# Mutating a nanobody against a thioredoxin family protein

The starting design is a nanobody (VHH) that sits against a thioredoxin family protein from a Spirochaetaceae bacterium, using both its framework and its CDR loops.

Target sequence: MITRITISDEQAQHAIDEGEFGPEIISAAPCVAVVLTQSWCPQWIVMERWLRGLERDGKPAEFDLCVAEYVYDKSPISGAFRRFKEGVYRNGQIPYVRYYHDGRLISQSNYVGSRDFLAIFADATKGSPS

Starting nanobody: QVQLVESGGGVVQAGGSLRLSCAASGSGSIIIGVAWYRQAPGNVRRLVAAIEQDDSDPNYEDSVRGRFTISRDNAENTVSLQMNSLKPEDTAIYYCNVVFEVTENDYTRFSWGQGTQVTVSS

In silico complex, binder last:
Amino acid sequence: MITRITISDEQAQHAIDEGEFGPEIISAAPCVAVVLTQSWCPQWIVMERWLRGLERDGKPAEFDLCVAEYVYDKSPISGAFRRFKEGVYRNGQIPYVRYYHDGRLISQSNYVGSRDFLAIFADATKGSPS
Amino acid sequence: QVQLVESGGGVVQAGGSLRLSCAASGSGSIIIGVAWYRQAPGNVRRLVAAIEQDDSDPNYEDSVRGRFTISRDNAENTVSLQMNSLKPEDTAIYYCNVVFEVTENDYTRFSWGQGTQVTVSS
């Protein structure tokens, strides 16, 4: 099952303050993708459309996945969050995706297509029959 | 698929201007948005400016706001980047990017140009 949620400014501020998102984000499901992006980004527009397709058509899938999205360009904390993402996470591109399994970071990427996106979790779930 | 051809790059002195152009071609596709990215030496490719198909307002990276203007000609399927008050920091390969839907199978994709070099000398 694939579910999409929006990260709040408060949750993003927590990441700035503590160096990482809290467990309500990175442990929201066995597999979590945190997507950090800006609303005007063409690659995000393409990604958002195929995420919509995955959520709607839903693979009743081999694993549960939460996609937690923070679109930060119009937030009051956008400047601080951008500095955190680029300085602490060390990624200056958008979209930027962090992949978590059981609350642990397993991979990161910039734009990928839906097949490669799902494939990142497929290897992680092989060692944990659920 | 949409094919893209960039032009207009070159060498210019600081304070000068350049106009980049990108021509898009391809049948069976509807262009949704257009953008310019740039890649400075030793750095990653970064978004500079973008405009959507039905959008009234273009968007810009902070470092170019007020100096660069993106525009789109739907009749000729071209996108342009007018770059004024150029600085040495603007030196990069500039890439055109187009988001489109393939009408045959309703997929949304994007395509890159091959890039055009802009060099701003001090």

All structures and effects here come from a prediction model, and real binding may differ. Numbering is sequential along each chain, not by an antibody scheme, and every mutation is in the nanobody.

The nanobody's Leu47, Ala50 and Asn59 lie against target Trp40, while its Ala35, Tyr37, Leu47 and Val99 surround target Pro42. CDR3 also covers target Val46 and forms a salt bridge from Glu101 to target Arg49. The framework reaches target Gly92 and Gln93, and pairs charges with target Arg82 and Glu86.

## F110H

Q: Phe110 in CDR3 rests against target Gln43, Val46 and Tyr111. What happens with histidine?

A: The modelled interaction gets weaker. His110 keeps only target Val46, and the framework's polar contacts shift. A smaller, more polar ring probably covers this patch less well.

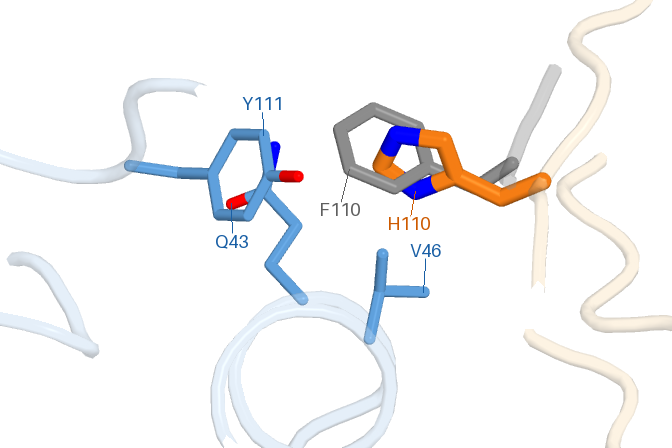
F110H beside target Gln43, Val46 and Tyr111, with the old side chain gray, the new one orange and the target's residues blue. Only one of the repeated predictions is pictured each time, with dashes for its possible hydrogen bonds; a bond that most other predictions lack is treated as absent in the text.

## R109K/F110I

Q: Arg109 in CDR3, which grazes target Val46, becomes lysine, while Phe110 becomes isoleucine. How does this mutant fare?

A: It weakens the modelled interaction. Lys109 makes no steady contact, and Ile110 reaches target Gln43 and Tyr111 but not Val46. Losing the ring may matter, though the mutations cannot be separated.

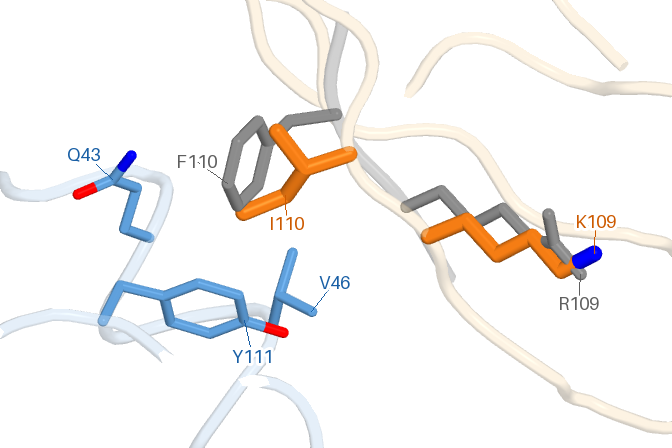
R109K/F110I with target Gln43, Val46 and Tyr111.

## A50I/T108M

Q: Ala50 in CDR2 touches target Trp40, and Thr108 in CDR3 touches target Val46 and Arg49. What do isoleucine and methionine do in their places?

A: The modelled interaction becomes much weaker, and the nanobody cannot be placed reliably. Either larger side chain could crowd the interface.

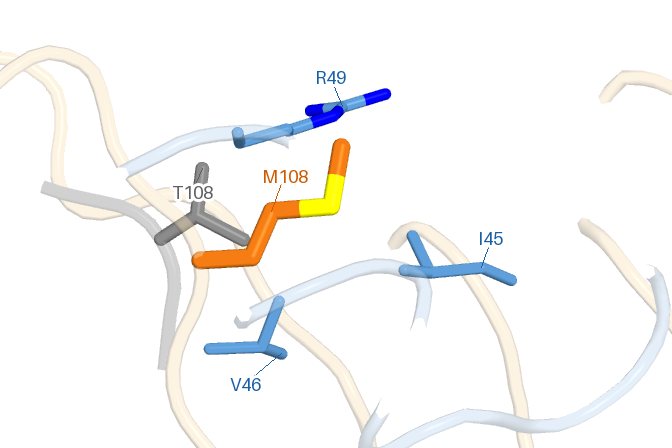
T108M laid onto the earlier design's pose, with target Ile45, Val46 and Arg49.

## F110L

Q: What if leucine alone replaces Phe110 against target Gln43, Val46 and Tyr111?

A: The result is a much weaker modelled interaction, with no dependable pose. Hydrophobicity by itself seems insufficient here.

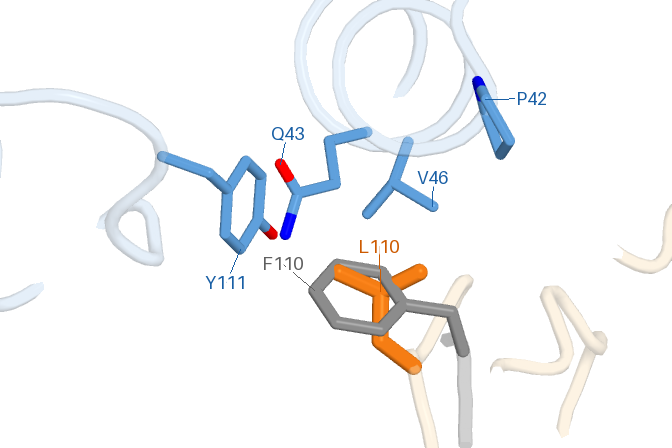
F110L with target Pro42, Gln43, Val46 and Tyr111.

## N97K/F110W

Q: Asn97 in CDR3, which just brushes target Pro42, becomes lysine, and Phe110 becomes tryptophan. What follows?

A: The modelled interaction weakens greatly, leaving the arrangement uncertain. A charge beside the nonpolar proline, an oversized ring, or both might be responsible.

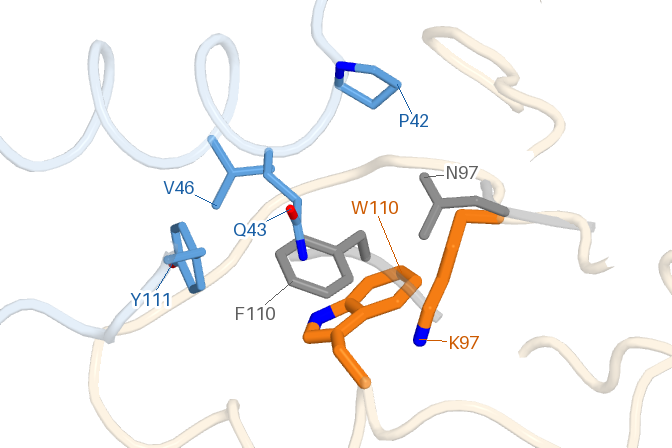
N97K/F110W laid onto the earlier design's pose, with target Pro42, Gln43, Val46 and Tyr111.

## V99L/T108A

Q: In CDR3, Val99 meets target Pro42 and Val46, and Thr108 meets target Val46 and Arg49. How do leucine and alanine compare?

A: Together they weaken the modelled interaction. Both positions keep their partners, and Leu99 adds target Ile45, so the contacts do not explain the decline.

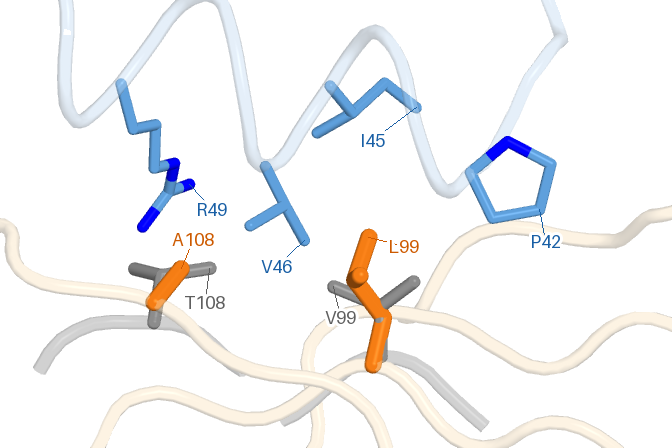
V99L/T108A with target Pro42, Ile45, Val46 and Arg49.

## A50M/T108E

Q: Ala50, against target Trp40, becomes methionine, and Thr108, against target Val46 and Arg49, becomes glutamate. What is the effect?

A: The modelled interaction gets far weaker. No trustworthy pose emerges to show whether Glu108 pairs with target Arg49. As with A50I/T108M, crowding is plausible, but neither mutation is isolated.

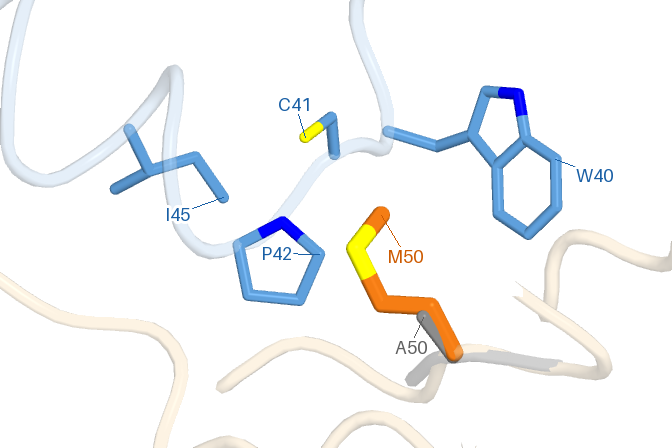
A50M laid onto the earlier design's pose, with target Trp40, Cys41, Pro42 and Ile45.

## F110G

Q: How does glycine do in place of Phe110, beside target Gln43, Val46 and Tyr111?

A: The modelled interaction is far weaker, and the nanobody's position is unresolved. Removing the side chain probably uncovers that patch and may loosen CDR3.

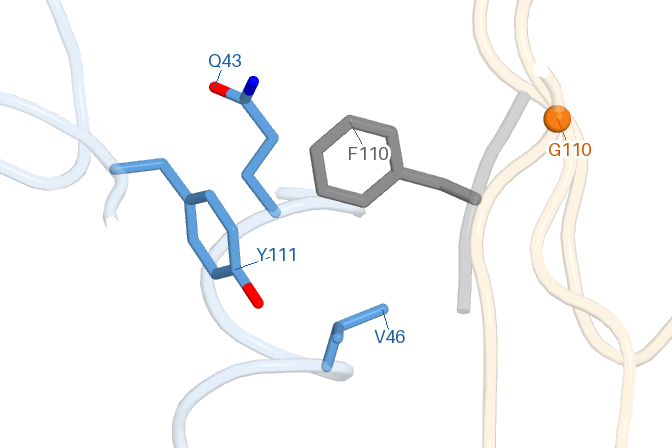
F110G laid onto the earlier design's pose, with target Gln43, Val46 and Tyr111.

## D54W/E104S

Q: Neither Asp54 in CDR2 nor Glu104 in CDR3 steadily contacts the target. What happens when they become tryptophan and serine?

A: The modelled interaction gets stronger, and both mutations carry forward in the best design so far. Neither new residue holds a contact. In the framework, Asp62 gains a salt bridge to target Arg82, while Arg46 moves away from that like charge and loses its bridge to target Glu86. An indirect effect of charge or loop shape is possible, but the cause is unclear.

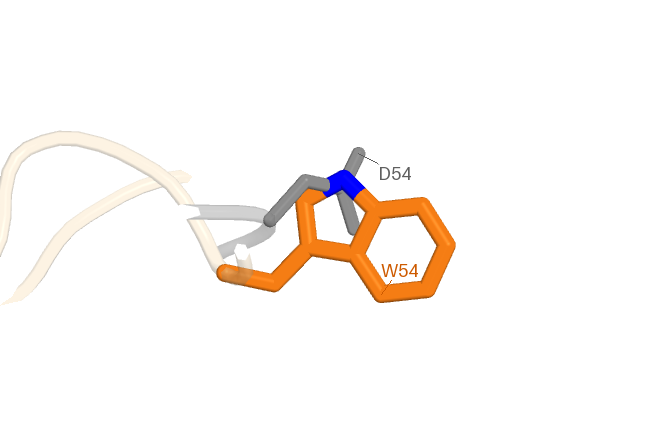
D54W, with no target residue near enough to draw.

## N97L

Q: Asn97 in CDR3 makes only glancing contact with target Pro42. What does leucine do there?

A: The modelled interaction becomes much stronger, so N97L joins D54W/E104S in the best design so far. Leu97 settles against target Pro42, although the nanobody's Tyr37 leaves that proline and its Asp62 bridge disappears. A nonpolar side chain likely suits the proline ring better than an amide that needs hydrogen-bond partners.

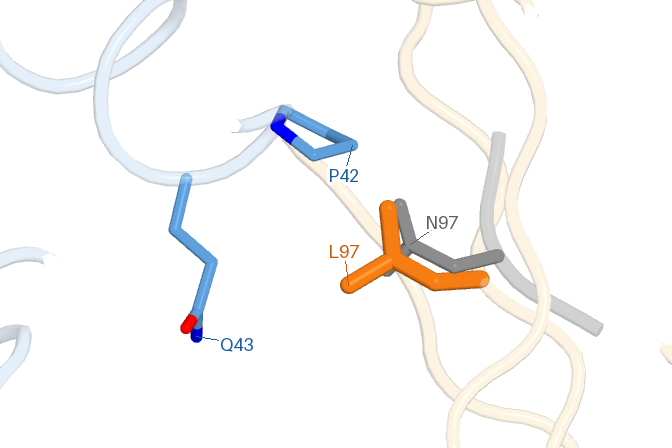
N97L with target Pro42 and Gln43.

## N59I

Q: Asn59 in CDR2 lies against target Trp40. What does isoleucine do there?

A: It makes the modelled interaction much weaker, with no reliable placement. Its branched shape may fit poorly, or the amide may be needed, so a hydrophobic neighbour does not always call for a hydrophobic partner.

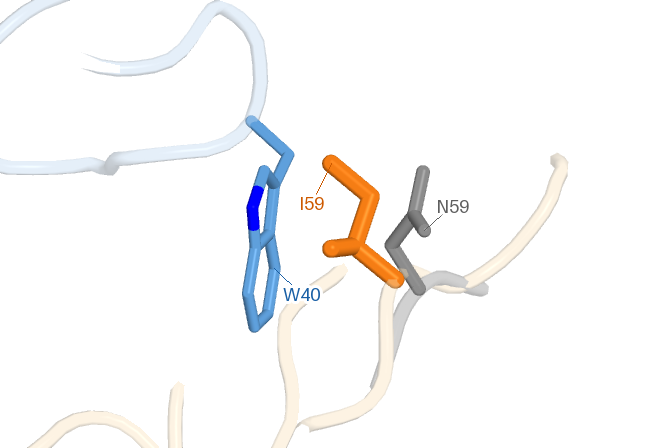
N59I laid onto the earlier design's pose, with target Trp40.

## E52D/Q53S

Q: In CDR2, Glu52 now touches target Trp40 and Ile45, and Gln53 skims target Ile45 and Arg49. How do aspartate and serine fare?

A: The modelled interaction weakens. Asp52 scarcely reaches target Ile45, and Ser53 has no stable partner, though the nanobody's Tyr37 regains target Pro42. The shorter side chains probably lack reach.

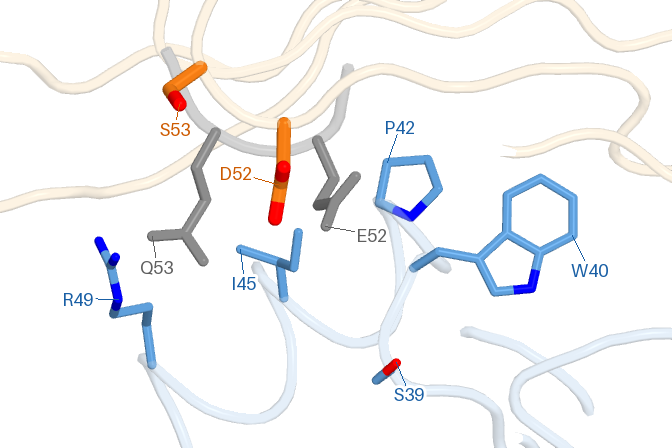
E52D/Q53S with target Ser39, Trp40, Pro42, Ile45 and Arg49.

## F110W

Q: Phe110 still meets target Gln43, Val46 and Tyr111. What happens when tryptophan is the only change?

A: A far weaker modelled interaction results. Trp110 keeps the same partners, and the nanobody's Arg46 regains its bridge to target Glu86, so the contacts offer no explanation. The larger ring may fit awkwardly, which also means lysine cannot be singled out in N97K/F110W.

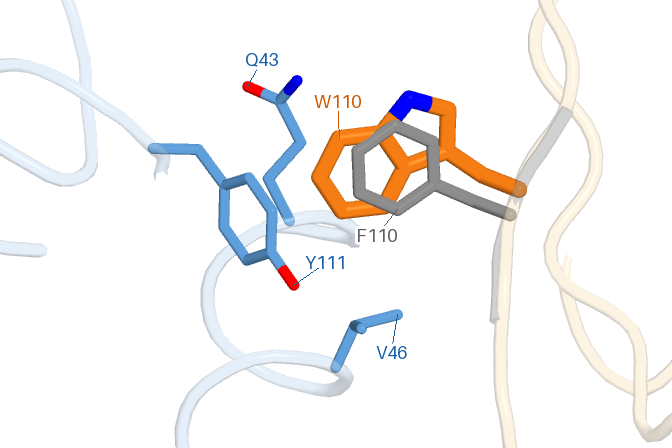
F110W with target Gln43, Val46 and Tyr111.

## A50G/F110M

Q: Ala50, now touching target Trp40 and Pro42, becomes glycine, while Phe110 becomes methionine. What is the outcome?

A: The modelled interaction gets weaker. Met110 retains the ring's partners, and the nanobody's Tyr37 and Asp62 contacts return, but Gly50 only grazes target Trp40. Losing either the methyl group or the aromatic ring could account for it.

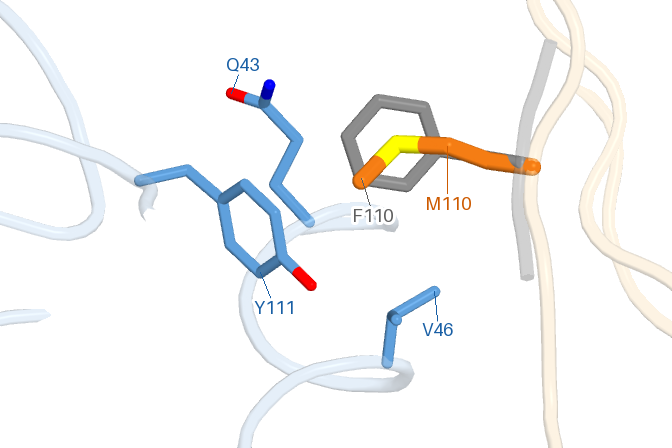
F110M with target Gln43, Val46 and Tyr111.

## I32L

Q: Ile32 in CDR1 lightly touches target Arg49. What does leucine do there?

A: The modelled interaction is essentially unchanged, and the mutation is not kept. Leu32 touches target Arg49 just as lightly, while the nanobody's Ala35 loses target Pro42. This peripheral position appears to tolerate either isomer.

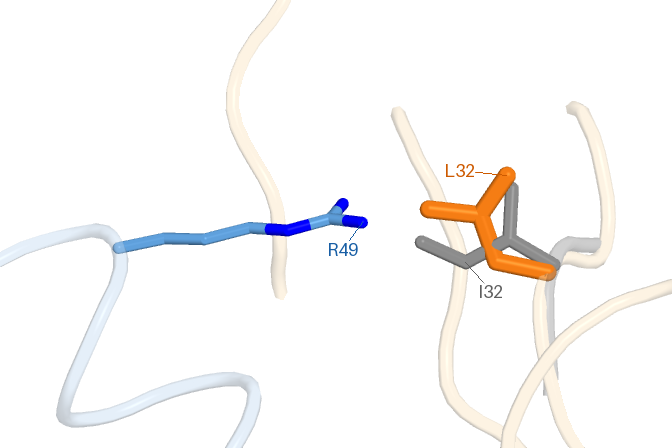
I32L with target Arg49.

## T108S

Q: Thr108 in CDR3 now both hydrogen-bonds to and leans against target Arg49. How does serine compare?

A: Serine weakens the modelled interaction. The hydrogen bond survives but the packing goes, suggesting that threonine's methyl group contributes.

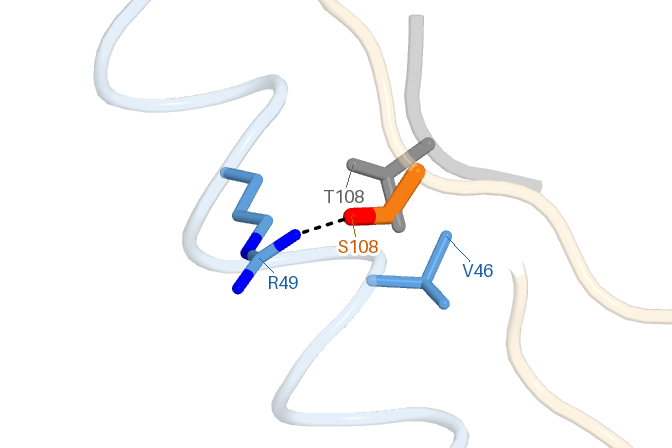
T108S with target Val46 and Arg49.

## D54W/N97L/E104S

The best design overall carries D54W/N97L/E104S. Its modelled interaction is much stronger than the starting design's, and its interface is predicted with confidence.

Final nanobody: QVQLVESGGGVVQAGGSLRLSCAASGSGSIIIGVAWYRQAPGNVRRLVAAIEQWDSDPNYEDSVRGRFTISRDNAENTVSLQMNSLKPEDTAIYYCLVVFEVTSNDYTRFSWGQGTQVTVSS

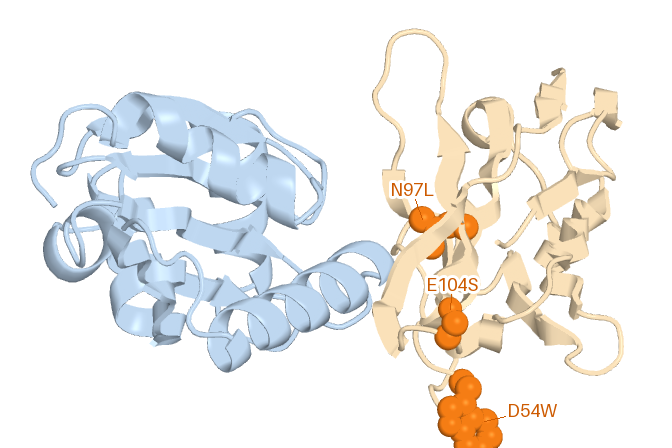
The final complex, with the target pale blue, the nanobody pale orange and the side chains that differ from the start as orange spheres.

## What this target wants from a binder

The predictions favor nonpolar side chains around target Pro42, supplied by the nanobody's Ala35, Leu47, Ala50, Val99 and Leu97, the last being the clearest single gain. They favor phenylalanine at 110 against target Gln43, Val46 and Tyr111, and the nanobody's Glu52 and Asn59 beside target Trp40. Target Arg49 takes a salt bridge from CDR3's Glu101, plus a hydrogen bond and packing from its Thr108, while framework residues 44 to 46 hold target Gly92 and Gln93. D54W/E104S helps as a pair, without steady contact.

The predictions disfavor every tested mutant that replaces Phe110, as well as isoleucine at 59 and serine at 108. Resizing the nanobody's Ala50, enlarging its Val99 or shortening its Glu52 and Gln53 also looks unfavorable, though that evidence comes only from paired mutations.